User: How does this 81-residue minibinder sit on its target, a response regulator transcription factor from Desulfosarcina?

Starting design: SLEERIERFYEKLIEIFREALREGTEESLERFMRFFLEQLEEVKEAAENEEELEESLEPAETVGRIMMRALRERIRERRRR

Target: MKSILIVDDDANAREALRRTLERAGYTVLQACDGNEAIEWFNNHHPDLVIMDLFMPEKEGLETIFDLKREHKDIKIIAISGGWKVGSQNYLEAALELGADDYIAKPFNSETLMTTINKALSASVS

A model of the two together, with the target as the first chain:
């Protein structure tokens, strides 16, 4: 049974994601910011983190770096939904700093599930 | 365009970051930092519209700062053997 931590300060977005992931059979943990995510992750060991990078106080990117430094094997998917100019490039920089993949908003369930399955897989198909 | 300038900024920054990370020295960190600050200043000077610059540049500043932090950690790791 795989568990996923969702980190997003938008409660509506988090709830929509939770429903989609639970329907797919995942156990879901939620955090509203990077500090809460680090606390949750240290007490629970999720198999994957979905990190929304649009969090104005503590940058999601910094949280990715912190999590990956402390938990080298964690899988992290970065999601951008904040701004249009440069957000793709920011997602690509997230890969350099520890993210395993990224998804640009808006996205559908198919894209989400494909990306999650890829990140959890030991081999690339 | 501003989008193309931002794209080039990230491309160059990532390239220099990878080189500095591989070297893992205080000299490579200083080289990265100088390059980052110079590139950021060039984008600011090229953009006359401060609002467009602020929206596009703040995320770019964040990337550079976190990359410097990553380089400092690499240097610390190498010193500990």
């Amino acid at each position: 049974m795989k568990s996923i931590l969702i980190v997003d300060d938008d409660a509506n977005a988090r709830e929509a994601l939770r429903r989609t992931l639970e329907r797919a059979g995942y156990t879901v943990l939620q955090a509203c910011d990077g500090n809460e995510a680090i606390e949750w992750f240290n007490n629970h060991h999720p198999d994957l983190v979905i990190m929304d990078l649009f969090m104005p106080e503590k940058e999601g990117l910094e949280t990715i770096f912190d999590l990956k430094r402390e938990h080298k094997d964690i899988k992290i998917i970065a999601i951008s939904g904040g701004w249009k100019v440069g957000s793709q490039n920011y997602l690509e920089a997230a890969l350099e700093l520890g993210a395993d993949d990224y998804i640009a908003k808006p996205f559908n369930s198919e894209t989400l599930m494909t990306t999650i399955n890829k990140a959890l897989s030991a081999s690339v198909s | 365009s501003l989008e193309e300038r931002i794209e080039r900024f990230y491309e160059k920054l990532i390239e220099i970051f990878r080189e500095a990370l591989r070297e893992g020295t205080e000299e490579s960190l200083e080289r990265f930092m100088r390059f980052f600050l110079e590139q950021l200043e060039e984008v600011k000077e090229a953009a006359e519209n401060e609002e467009e610059l602020e929206e596009s540049l703040e995320p770019a500043e964040t990337v550079g700062r976190i990359m410097m932090r990553a380089l400092r950690e690499r240097i610390r790791e190498r010193r500990r053997r």

Expert: It uses two helices. On binder helix 3, P59, V63, I66, M67 and A70 cover a hydrophobic surface formed by target L61, F65, W83, Y90, A93 and L97, while binder R69 pairs with target E62 and D66. Helix 1 lies alongside, reaching target N89, Y90, E96 and L97. All structures and binding outcomes here are predictions from a modelled interface, not measurements.

User: That is our parent sequence, and every swap is in the binder. M67 touches target L97, and E73 grazes target F65 and R69. Does binding rise after M67I+E73W?

Expert: No, predicted binding falls. W73 settles against target F65 and R69, but I67 has no stable contact. Isoleucine, branched near the backbone, may lack methionine's reach.

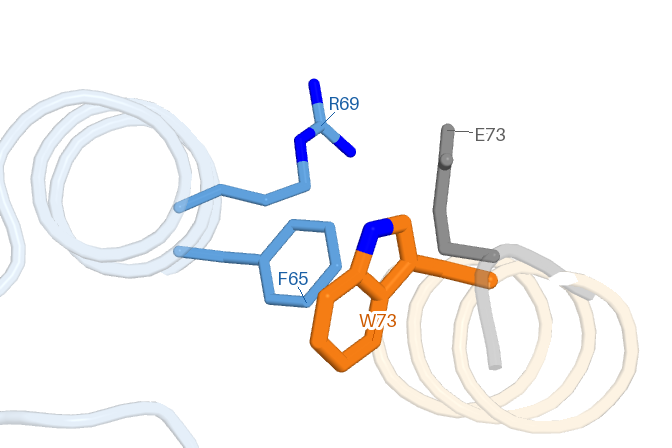
E73W beside target F65 and R69, with the old side chain gray, the new one orange and target residues blue. In every panel, a dashed line is a polar contact in that particular model; the text follows the consensus of the predictions, so the two can differ.

User: Binder A70 rests on target F65. How does A70S+E73D alter recognition?

Expert: Predicted recognition is essentially unchanged, so the parent sequence stays. S70 still meets target F65, and D73 forms a salt bridge with target R69. Serine is probably small enough to fit.

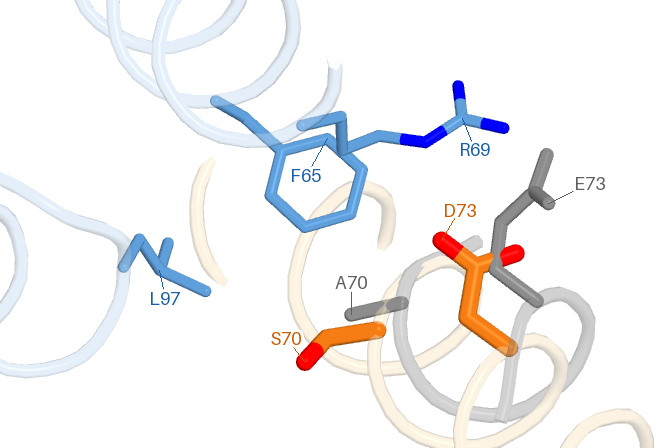
A70S+E73D near target F65, R69 and L97.

User: Binder E7 skims target N89, and M67 meets target L97. Is E7S+M67V a stronger binder?

Expert: No, it is predicted to be far weaker. S7 only brushes target V85, G86 and N89, and V67 loses target L97. Again, poor reach at 67 is a plausible cause.

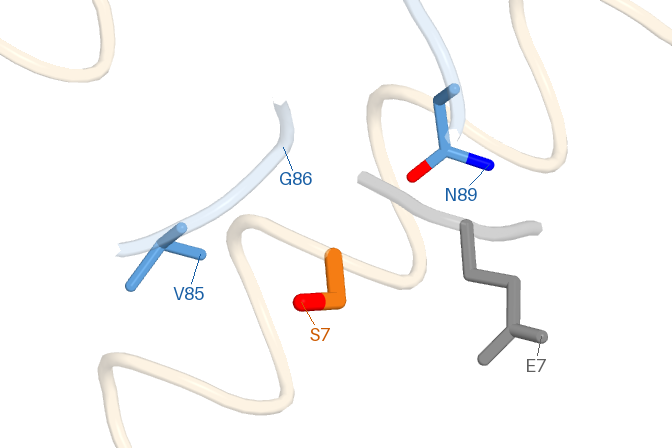
E7S near target V85, G86 and N89.

User: Binder R18 pairs with target E96, P59 lies on target W83 and Y90, and binder R69 bridges to target E62 and D66. Does R18V+P59F+R69V outperform the parent sequence?

Expert: No, it is predicted to underperform badly, with no reliable placement on the target. Removing the salt bridges could be responsible, as could the rigid ring at 59.

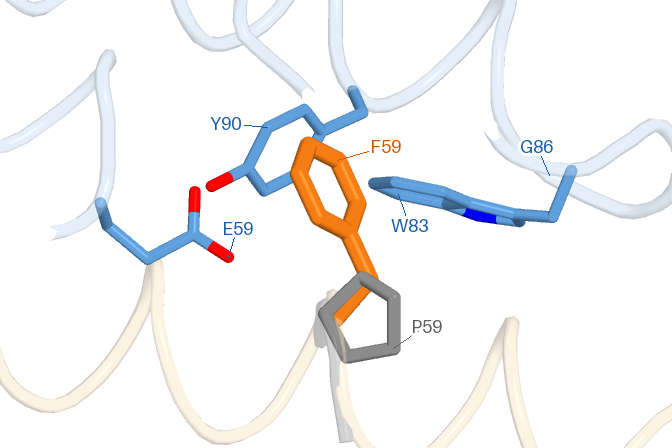
P59F overlaid on the earlier design's pose, with target E59, W83, G86 and Y90.

User: Binder I14 touches target E96, S56 grazes target V85, and V63 sits among target L61, Y90 and A93. Determine whether binding rises after I14N+S56D+V63I.

Expert: No, computed binding falls sharply. N14 meets target A93 and D56 meets target V85, but I63 keeps only target Y90. Isoleucine may fit this spot poorly, though either polar swap could also hurt.

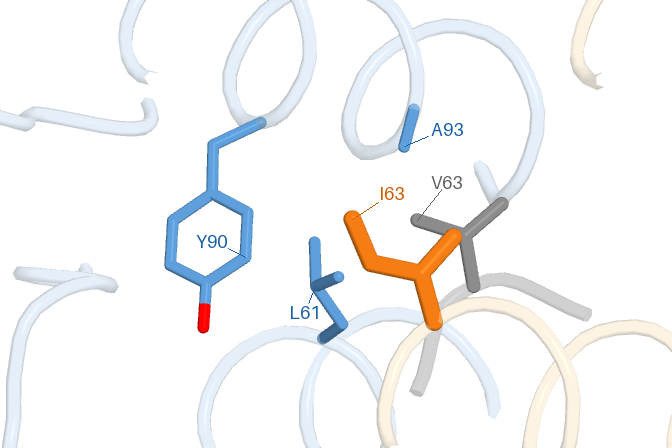
V63I with target L61, Y90 and A93.

User: Binder P59 contacts target W83 and Y90, I66 spans target L61, E62, F65 and L97, and M67 touches target L97. How does P59M+I66V+M67F alter recognition?

Expert: Predicted recognition improves, and this becomes the parent sequence. M59 lies against target F54 and Y90, V66 keeps the old partners except target F65, and F67 spreads over target A93, E96 and L97. The larger side chains at 59 and 67 probably cover the hydrophobic surface better, although no swap is isolated.

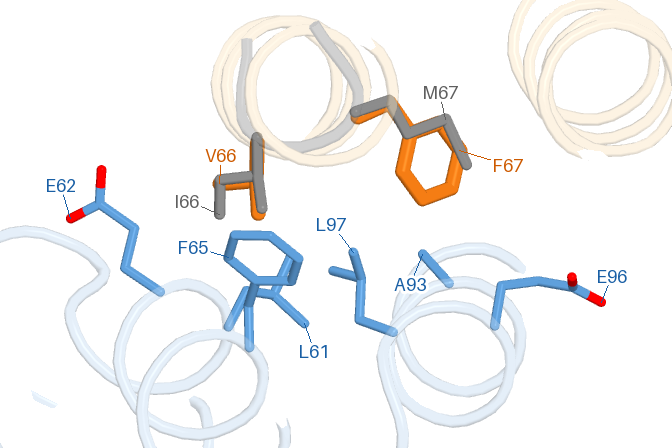
I66V+M67F with target L61, E62, F65, A93, E96 and L97.

User: Binder Y10 now rests on target G86 and N89, F17 meets target E96, and E77 skims target R69. Is Y10K+F17N+E77L stronger?

Expert: No, it is modelled as much weaker, and its position is too uncertain to read contacts from. Losing two aromatic rings may undermine helix 1's packing.

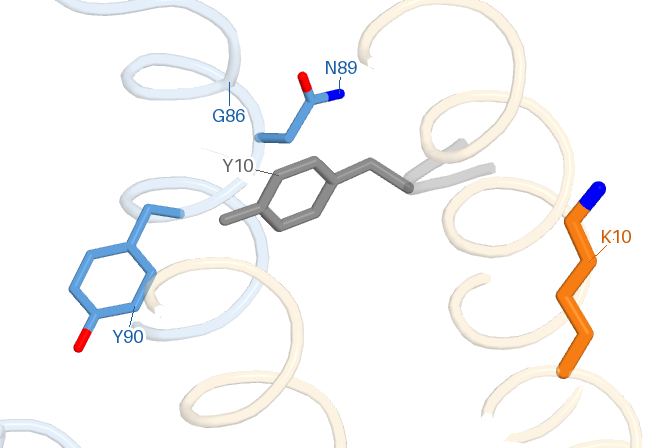
Y10K overlaid on the earlier design's pose, with target G86, N89 and Y90.

User: Binder F17 and R18 both touch target E96, R18 with a salt bridge. Is it fair to say F17H+R18N outperforms the parent sequence?

Expert: No, it underperforms by a wide predicted margin. H17 hardly reaches target E96, and N18 offers it only a hydrogen bond. This acidic site likely prefers a positive partner, though losing F17 may matter too.

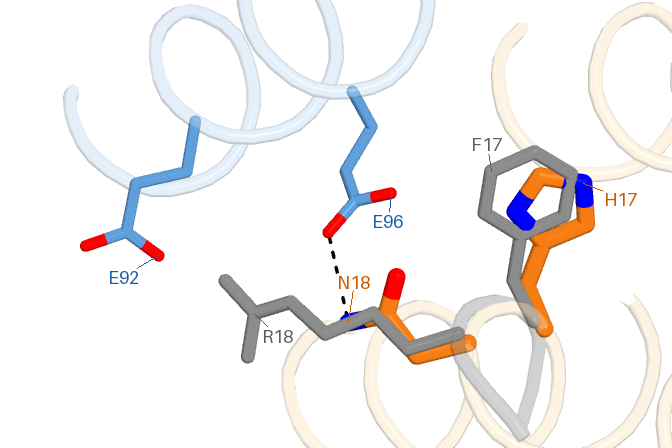
F17H+R18N near target E92 and E96.

User: Binder L21 has no lasting target contact, while binder R69 leans on target F65 and pairs with target D66. Does binding rise after L21R+R69K?

Expert: Yes, predicted binding rises, and both swaps carry forward. R21 forms a salt bridge with target E96 and a hydrogen bond to its backbone. K69 keeps target F65 and pairs with target E62 and D66, despite the like charge of target R69 nearby. Better charge pairing at either site could explain the gain.

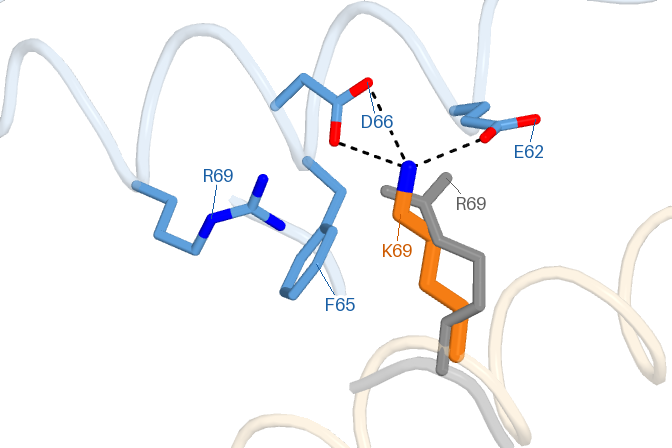
R69K among target E62, F65, D66 and R69.

User: Binder Y10 contacts target G86, N89 and Y90, and binder L53 touches target V85. What does Y10F+L53V do to recognition?

Expert: Modelled recognition stays about the same, and neither swap is kept. F10 holds the same partners, while V53 lets go of target V85. The ring at 10 seems sufficient here without its hydroxyl.

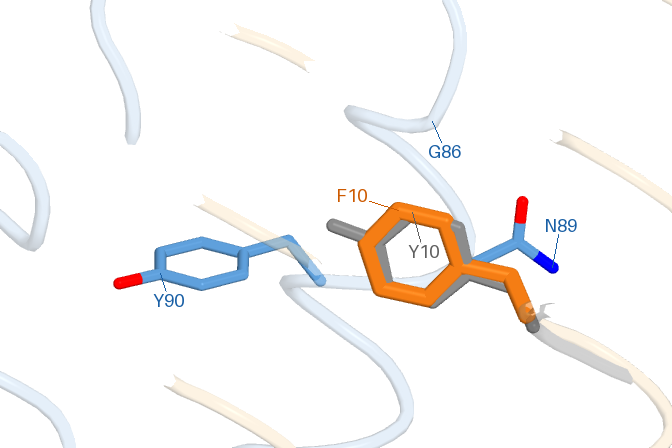
Y10F with target G86, N89 and Y90.

User: Binder V66 touches target L61, E62 and L97, F67 covers target A93, E96 and L97, and E73 meets target F65 and R69. Is V66T+F67I+E73K a stronger binder?

Expert: No, it is expected to be far weaker. K73 gains a salt bridge with target D66, but T66 loses target L97 and I67 makes no consistent contact. The new charge pair apparently cannot replace the lost hydrophobic packing.

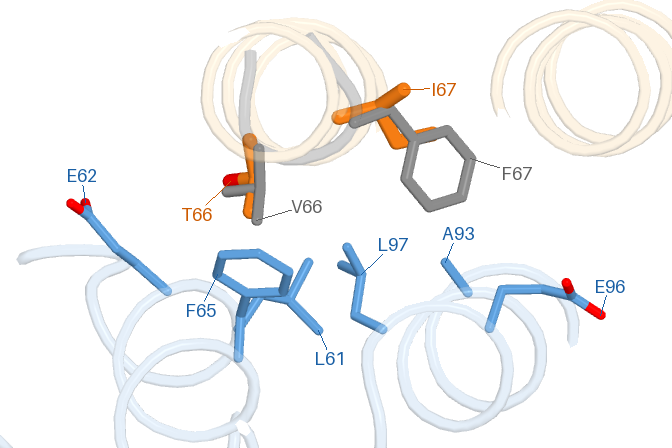
V66T+F67I with target L61, E62, F65, A93, E96 and L97.

User: Binder E55 pairs with target K84, and V63 contacts target L61, Y90 and A93. Does E55D+V63M outperform the parent sequence?

Expert: Yes, it is predicted to bind better and becomes the parent sequence. M63 keeps valine's partners, and D55 rests on target F54. Binder E3 now pairs with target K84, and Y10 hydrogen-bonds to target W83. Flexible methionine may fill the space at 63 better than branched valine or isoleucine.

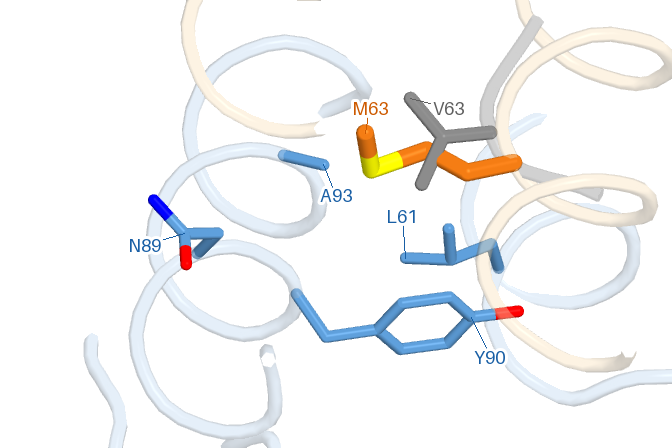
V63M with target L61, N89, Y90 and A93.

User: Binder I6 and S56 touch target V85, with S56 hydrogen-bonding to its backbone, and K69 pairs with target E62 and D66. Determine whether binding rises after I6L+S56L+K69W.

Expert: No, predicted binding drops steeply. L6 loses target V85, L56 touches it without the hydrogen bond, and W69 lies over target E62, F65 and D66 without salt bridges. Hydrophobic bulk is probably a poor substitute for those polar links.

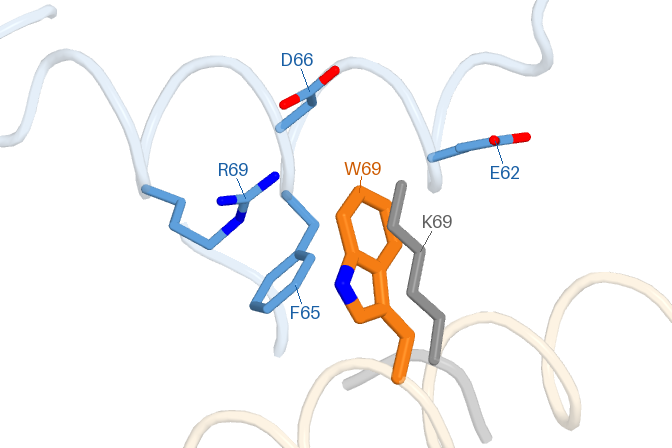
K69W among target E62, F65, D66 and R69.

User: Binder E7 brushes target V85 and N89, and A70 sits on target F65. How does E7Q+A70L alter recognition?

Expert: Computed recognition worsens greatly. Q7 hydrogen-bonds to target N89, and L70 reaches target F65 and L97, but binder V66 and F67 both lose target L97. Leucine may crowd its neighbours off the surface.

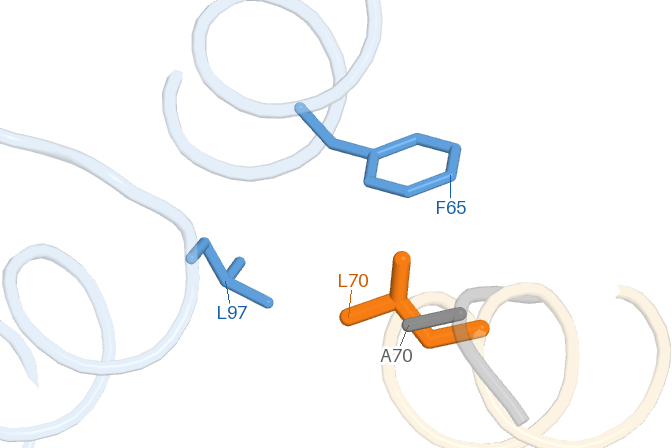
A70L beside target F65 and L97.

User: Binder K12 has no regular target partner, and D55 touches target F54. Is K12R+D55E stronger?

Expert: No, it is predicted to be equivalent, so the parent sequence stands. R12 also lacks a partner, and E55 only grazes target F54, G82 and W83. Since undoing E55D appears to cost little, V63M probably drove the gain in their shared round.

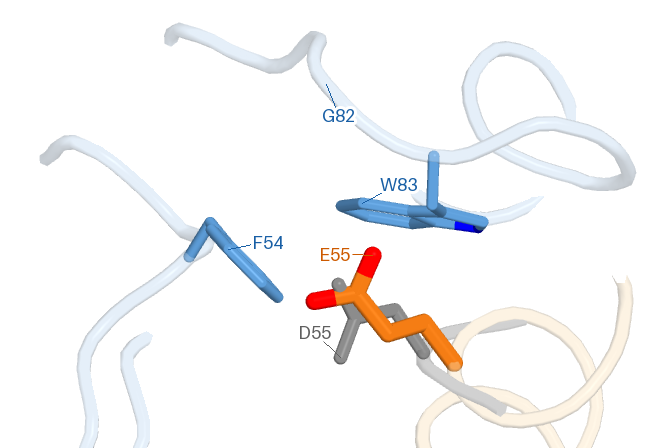
D55E near target F54, G82 and W83.

User: Binder I6 contacts target V85, F17 now skims target E96 and L97, and A70 meets target F65. Does I6T+F17H+A70M outperform the parent sequence?

Expert: No, it is predicted to fall far short. T6 keeps target V85, H17 has no stable contact, and M70 extends to target L97, while binder R21 loses its salt bridge with target E96. Both H17 and bulk at 70 have accompanied earlier losses, so either may be responsible.

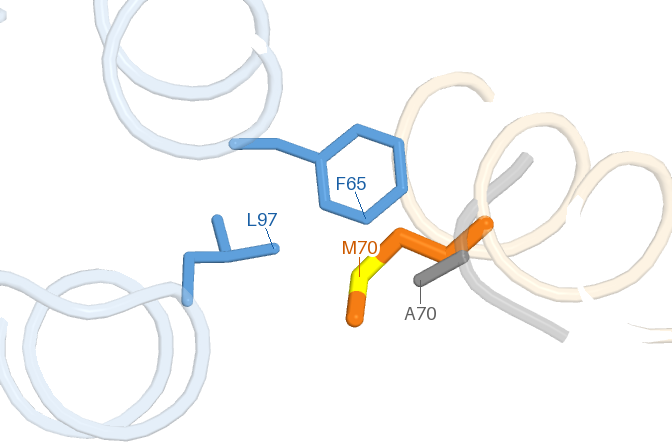
A70M beside target F65 and L97.

User: Binder E7 lightly touches target V85 and N89, and V66 contacts target L61, E62 and L97. Does binding rise after E7M+V66I?

Expert: No, predicted binding stays flat. M7 rests on target V85, and I66 keeps target L61 and E62 but not L97. Position 66 seems to accept either branched hydrophobic residue.

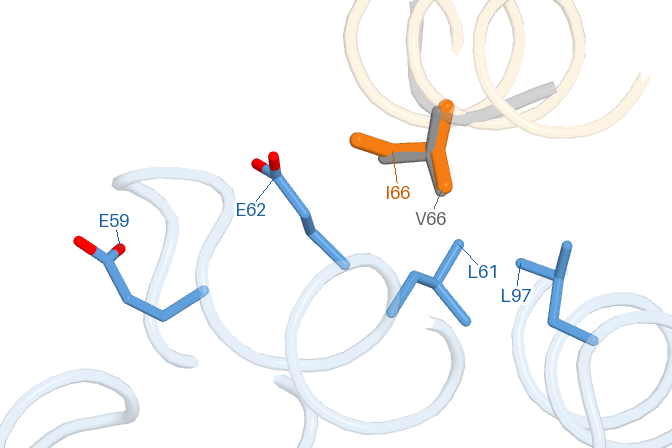
V66I with target E59, L61, E62 and L97.

User: Which design is best overall?

Expert: The one carrying L21R+E55D+P59M+V63M+I66V+M67F+R69K, which has a confidently modelled interface and is predicted to bind far better than the start.

Final design: SLEERIERFYEKLIEIFREARREGTEESLERFMRFFLEQLEEVKEAAENEEELEDSLEMAETMGRVFMKALRERIRERRRR

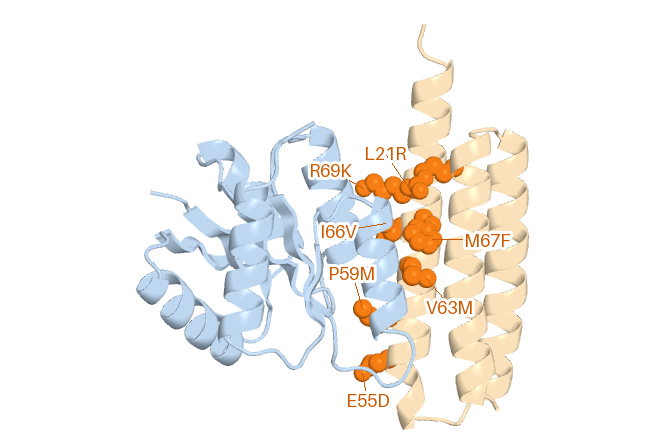
The final complex, with the target pale blue, the binder pale orange and side chains that differ from the start as orange spheres.

User: What does this target want from a binder?

Expert: The predictions favor a hydrophobic strip along helix 3: methionine at 59 against target F54, W83 and Y90, methionine at 63 against target L61, Y90 and A93, valine or isoleucine at 66, and phenylalanine at 67 over target A93 and L97. Position 70, facing target F65, does best kept small.

Around that strip they favor complementary charges, with binder R18 and R21 at target E96, K69 at target E62 and D66, and binder E3 and E52 at target K84. An aromatic ring at 10 and serine at 56 hold the loop around target V85.

Most swaps come in groups, so individual blame is an inference. Still, the predictions favor avoiding valine or isoleucine at 67, bulk at 70, polar replacements for binder F17, and loss of the positive charge at 18 or 69.